The target is a transcriptional regulator of the GntR family, possibly a single domain of it: MLIRLSDGSPASIAEQISFQIRLAVSRGDVAVGEKLPSARDLAASLDVNMHTVLRAYDSLREAGVIALSRGRGATVVGGDEPGVRDVLEAVAAMVAEAARAGISPRELAGIVKGMETT

The starting binder is a nanobody, numbered sequentially along its chain: EVQLVESGGGLVQPGGSLTLSCAASGFTVSDYYNAWYRQAPGKKRELVAGIDDDGSTNYMDSVKGRFTISRDNAKNSVYLQMNSLRAEDTAVYYCATFLWTDSSSEVVWGQGTLVTVSS

A model of the two together, with the target as the first chain:
Amino acid sequence: MLIRLSDGSPASIAEQISFQIRLAVSRGDVAVGEKLPSARDLAASLDVNMHTVLRAYDSLREAGVIALSRGRGATVVGGDEPGVRDVLEAVAAMVAEAARAGISPRELAGIVKGMETT
Amino acid sequence: EVQLVESGGGLVQPGGSLTLSCAASGFTVSDYYNAWYRQAPGKKRELVAGIDDDGSTNYMDSVKGRFTISRDNAKNSVYLQMNSLRAEDTAVYYCATFLWTDSSSEVVWGQGTLVTVSS
């Protein structure tokens, strides 16, 4: 599982981590029953505060993507519903295309907001 | 030997209710994460509801307010109460328990119980 963080994103580091894990699970890159790295190991790997990773993991637990065992282990237990999964994958593809066109994630968010009333 | 046995599936009318049961042996259900999954024909298995060792619950959005996961520690069993059933809830429902430690992880699956919601 490869996580890449961006300083230019409007999303917090914790939000970036949780979204990328949700996407990896929806794509099948991480399977039900697989363990995620410990919060300590992931924080070291990403050079971020461990509390940031713990916030991301807690968000994933609340969404039903992972379960946290005694002693801070994280195991994948689910993913998003098929319809939501399709949306997440479409969003990831859209972001990739926007990056190739020089449209930042912040600019793209503005475009999506402009579509809300139609 | 570690085992999960589901029961309670059947045919029910839209708007009806059904209670699924999952009896566990070889381990204590309250020590682990327990969940119900479902799989409709031609679709991937999806998490429906889960209950953590501390009693915290989670549900897929489409079942919130209609389904309730619970467990009975004296009977070493996990339940799924399904109310206001819809045709799209038709699937084989599986009970699962995540037997994990610091060094290992194992998912125990039941055999599945069929729920059919049809008018």

All structures and binding outcomes here come from computation rather than measurement.

## Variant 1: N58R

The substitution under evaluation is N58R, in the binder's CDR2, and the result is predicted to bind about as tightly as the starting design. N58 rests against target G64, whereas the arginine reaches target R61 and hydrogen bonds to its backbone. That gain may be offset by two positive charges sitting close together, and by binder L47 losing contact with target G64. N58 stays.

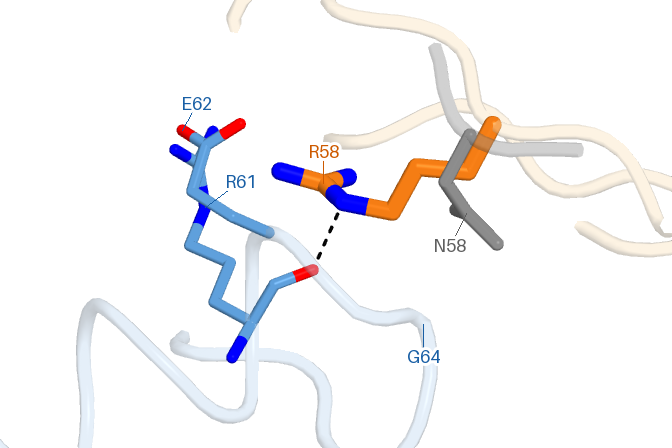
N58R beside target R61, E62 and G64, with the old side chain in gray, the new one in orange and target residues in blue. The close-ups each come from a single predicted structure, whose polar contacts are dashed; the text follows the consensus of the predictions, so the two can differ.

## Variant 2: T101S

Versus the starting design, T101S in CDR3 is expected to bind about equally well. Both residues hydrogen bond to target K35 through their own backbone, so threonine's extra methyl group appears to matter little. The substitution is not kept.

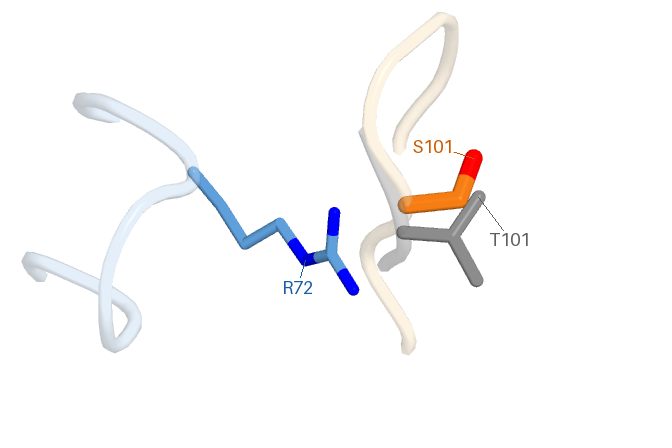
T101S with target R72.

## Variant 3: Y33M

With Y33M in CDR1, the modelled interaction is severely undermined relative to the starting design. Y33 lies against target A67 and V77, while the methionine variant cannot be placed reliably on the target. A flexible chain may be a poor replacement for a flat ring on this hydrophobic patch. Y33 is retained.

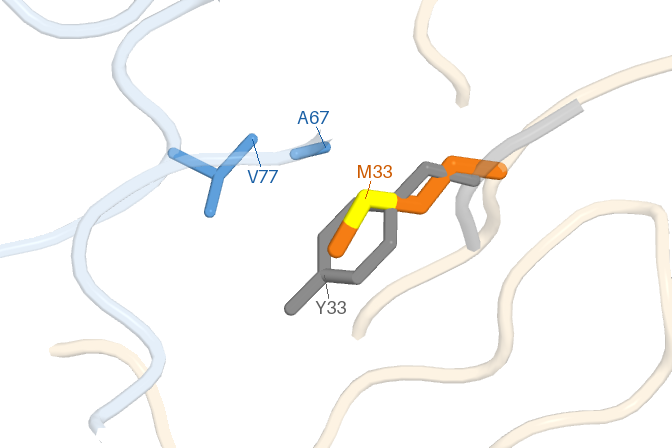
Y33M with target A67 and V77.

## Variant 4: D52N

Given D52N in CDR2, predicted binding rises above that of the starting design. The aspartate only grazes target R61, A67 and L68, but the asparagine forms a hydrogen bond to the backbone of L68. An amide can donate a hydrogen bond where a charged carboxylate of similar size cannot, which plausibly explains the gain. This becomes the best design so far.

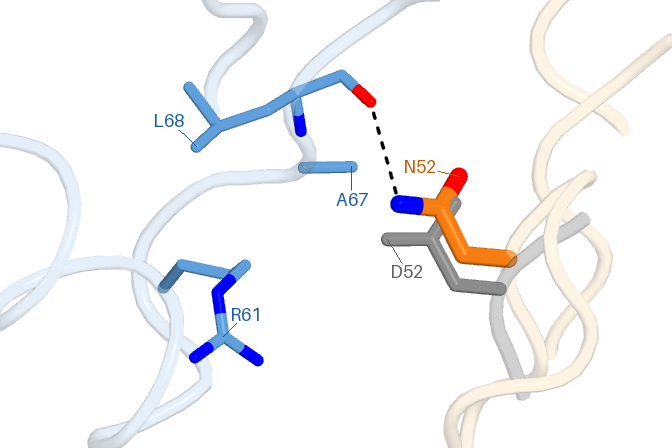
D52N with target R61, A67 and L68.

## Variant 5: T101G

Checked in silico, T101G in CDR3 looks like a wash against the best design so far. The binder's backbone hydrogen bond to target K35 survives even without a side chain. Nearby, binder S105 now bonds to target G33 through its backbone instead of its side chain, and gains a hydrogen bond to target T75. T101 stays.

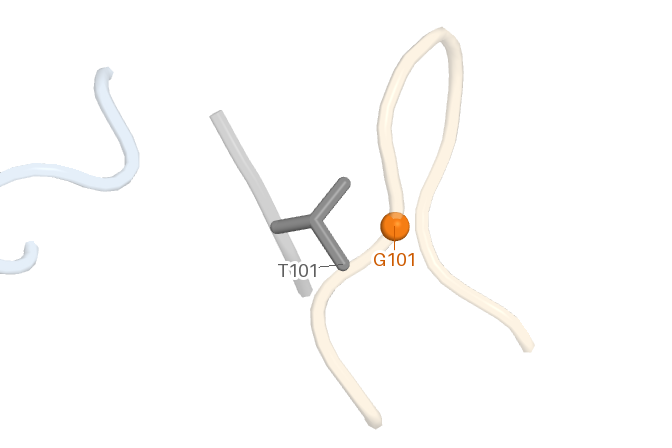
T101G, with no target residue near enough to draw.

## Variant 6: Y33F

The predicted effect of Y33F on affinity is detrimental. Phenylalanine keeps this CDR1 position in contact with target A67 and V77, although binder S105 loses its hydrogen bond to the backbone of target G33. The tyrosine hydroxyl seems to matter, but the contacts at position 33 do not show why. The best design so far keeps Y33.

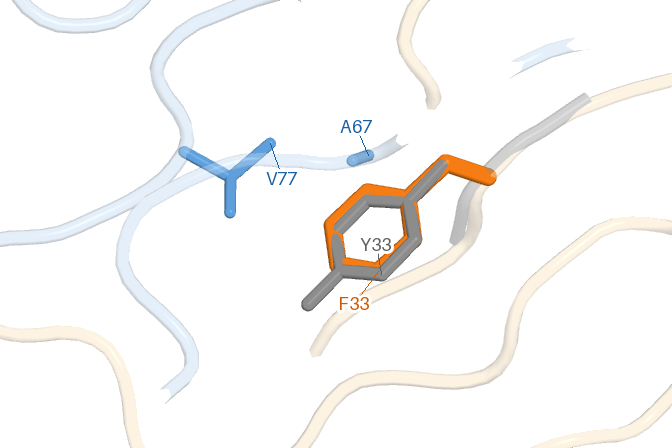
Y33F with target A67 and V77.

## Variant 7: N52T

Next under evaluation is N52T in CDR2, and the result is a looser predicted binder than the best design so far. The hydrogen bond to the backbone of target L68 disappears, leaving only a glancing contact. Threonine is shorter and branched, and its hydroxyl probably cannot reach as far as the amide does. N52 is kept.

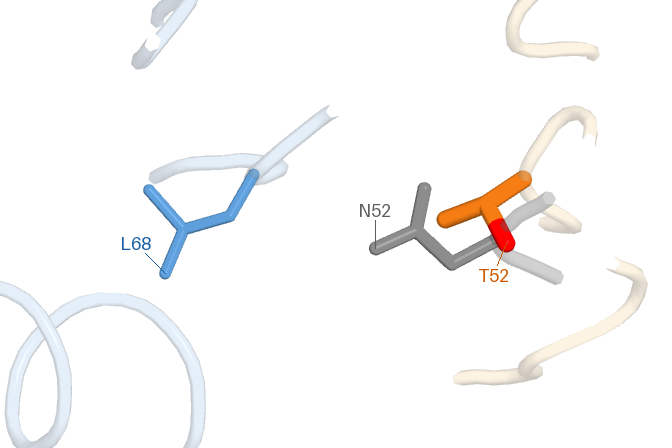
N52T with target L68.

## Variant 8: S30W

Versus the best design so far, S30W in CDR1 is computed to bind about equally well. Neither serine nor tryptophan makes a lasting contact with the target, so the large ring apparently has no surface to bury itself against. S30 stays.

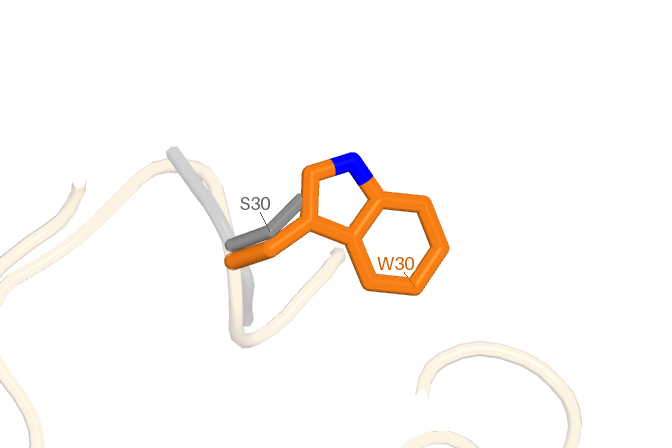
S30W, with no target residue close enough to show.

## Variant 9: D102M

With D102M in CDR3, the predicted strength of the interaction is essentially undisturbed. In the best design so far, D102 forms a salt bridge with target R72, while methionine instead lies along target G71 and R72. The new packing seems to be worth about as much as the lost charge pair. The substitution is not carried forward.

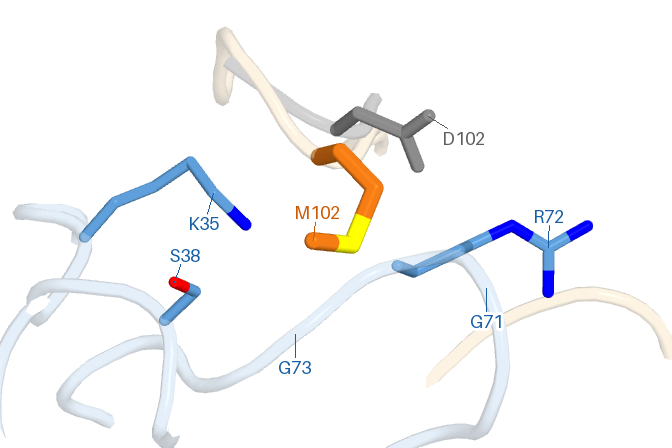
D102M with target K35, S38, G71, R72 and G73.

## Variant 10: W100M

Given W100M in CDR3, modelled binding to the target rises. Tryptophan touches target A67, L68, S69 and T75, and methionine keeps A67 and T75 while exchanging the others for R72. Binder S105 also gives up its hydrogen bond to the backbone of target G33, and now rests against and hydrogen bonds to target T75.

The slimmer, flexible side chain may let the loop settle more closely around target T75. This variant, which also carries D52N, becomes the best design so far.

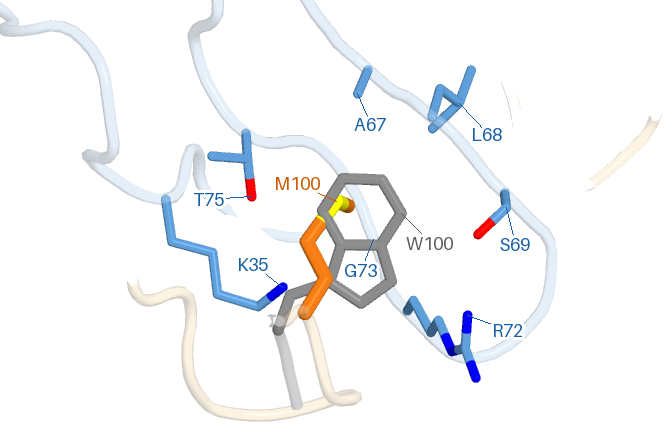
W100M amid target residues including A67, L68, S69, R72 and T75.

## Variant 11: F98G

Checked in silico, F98G in CDR3 looks like a major downgrade from the best design so far. F98 covers target V32, G33, T75 and V77, and with glycine no dependable binding arrangement emerges. Removing the side chain probably uncovers this largely nonpolar patch, and may also loosen the base of the loop. F98 is retained.

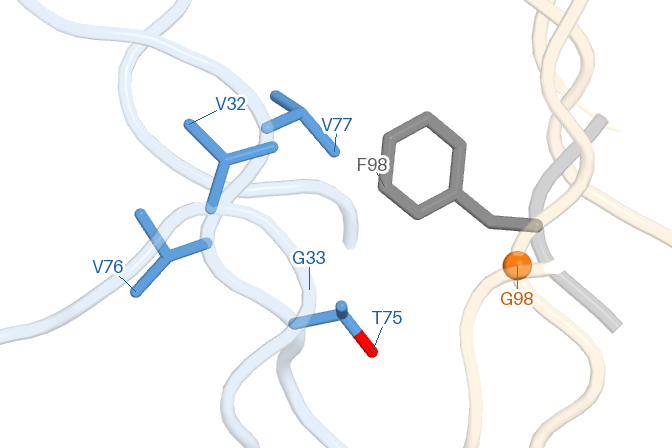
F98G with target V32, G33, T75, V76 and V77.

## Variant 12: D31E

For D31E in CDR1, no real effect on affinity is expected. Either residue hydrogen bonds to target R72 through the binder's backbone, a contact that should depend little on the length of the acidic side chain. The best design so far is unchanged.

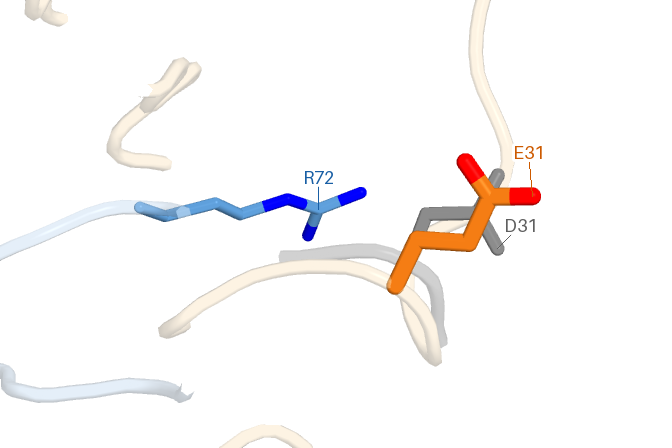
D31E with target R72.

## Variant 13: F98M

Here the substitution is F98M in CDR3, and the variant is predicted to bind about as tightly as the best design so far. Of the ring's contacts, methionine keeps only target V77, but binder framework residue Y37 now reaches target V32. Set beside the glycine result, this suggests that the position needs hydrophobic bulk, which need not be aromatic. F98 stays.

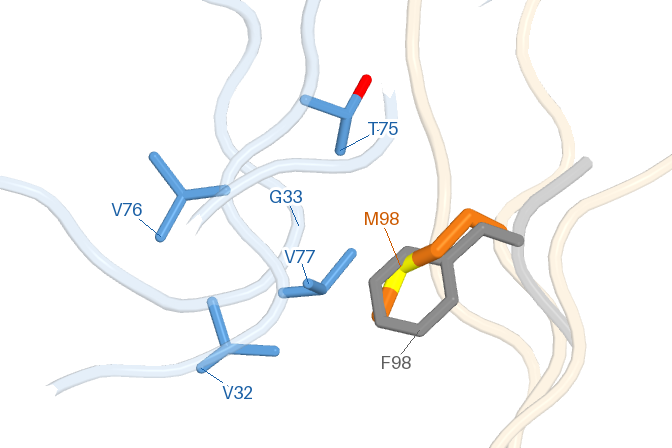
F98M with target V32, G33, T75, V76 and V77.

## Variant 14: S103T

Versus the best design so far, S103T in CDR3 binds about equally well in the prediction. Both residues merely brush target K35, so the added methyl group seems to find little to engage. The substitution is not kept.

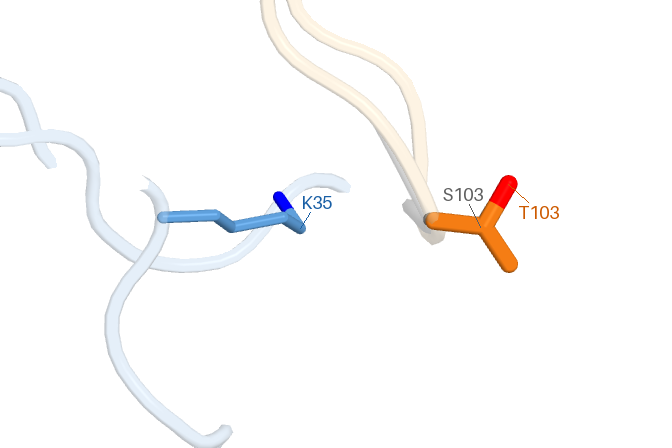
S103T with target K35.

## Variant 15: S105T

With S105T in CDR3, the computed interaction is reinforced. Serine and threonine each sit against target T75 and hydrogen bond to it, so the contacts alone do not explain the gain. Threonine's methyl group may make the fit snugger, or its branching may hold the hydroxyl in place. This variant becomes the best design so far.

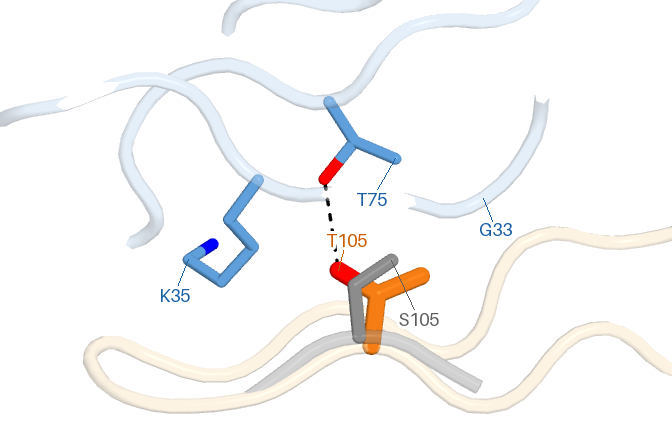
S105T with target G33, K35 and T75.

## Variant 16: Y33E

Given Y33E in CDR1, predicted binding drops far below that of the best design so far. The ring that lies on target A67 and V77 is gone, and the variant finds no convincing position on the target. Putting a charge against these nonpolar side chains is likely to be costly. Y33 is retained.

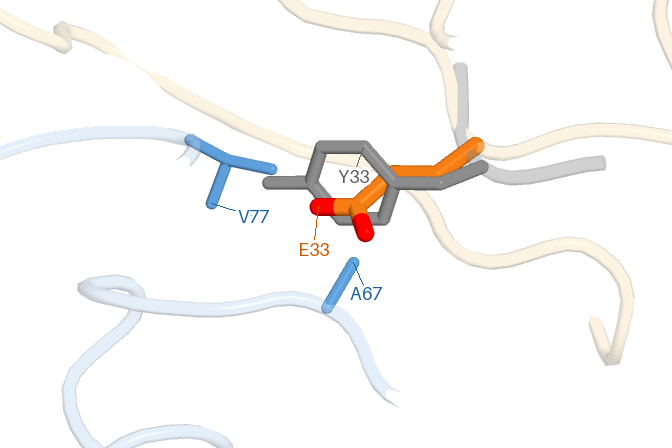
Y33E with target A67 and V77.

## The final design and what the target favors

The best design overall combines D52N, W100M and S105T, and is predicted to bind far better than the starting design, although its modelled interface is only moderately certain.

Its sequence is: EVQLVESGGGLVQPGGSLTLSCAASGFTVSDYYNAWYRQAPGKKRELVAGINDDGSTNYMDSVKGRFTISRDNAKNSVYLQMNSLRAEDTAVYYCATFLMTDSSTEVVWGQGTLVTVSS

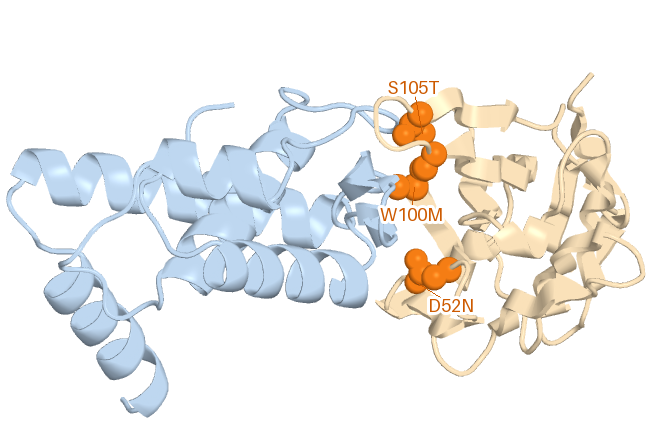
The final complex, with the target in pale blue, the binder in pale orange and the side chains that differ from the start as orange spheres.

The predictions favor a binder that covers the target's strand residues A67, T75 and V77, along with loop residue V32, using binder positions 33, 98 and 100. Position 33 prefers tyrosine to every replacement tried, even phenylalanine. Position 98 needs a sizeable hydrophobic side chain, and either phenylalanine or methionine serves. At position 100, methionine is favored over the bulkier tryptophan.

Polar contacts surround this patch. Binder position 105 favors threonine against target T75, and position 52 favors asparagine over aspartate or threonine. In the final model, however, N52 rests against target R61, so its earlier hydrogen bond to target L68 is a tentative explanation. That model also has binder D53 and D54 forming salt bridges with target R61, and framework residues Y37 and L47 engaging target V77, although no variant tests these positions.

Little is predicted to change with the substitutions tried where the binder uses its backbone (31 and 101), hardly meets the target (30 and 103) or trades one contact for another (58 and 102). Above all, the predictions argue against replacing the binder's Y33 ring with a flexible or charged chain, and against stripping the side chain from position 98.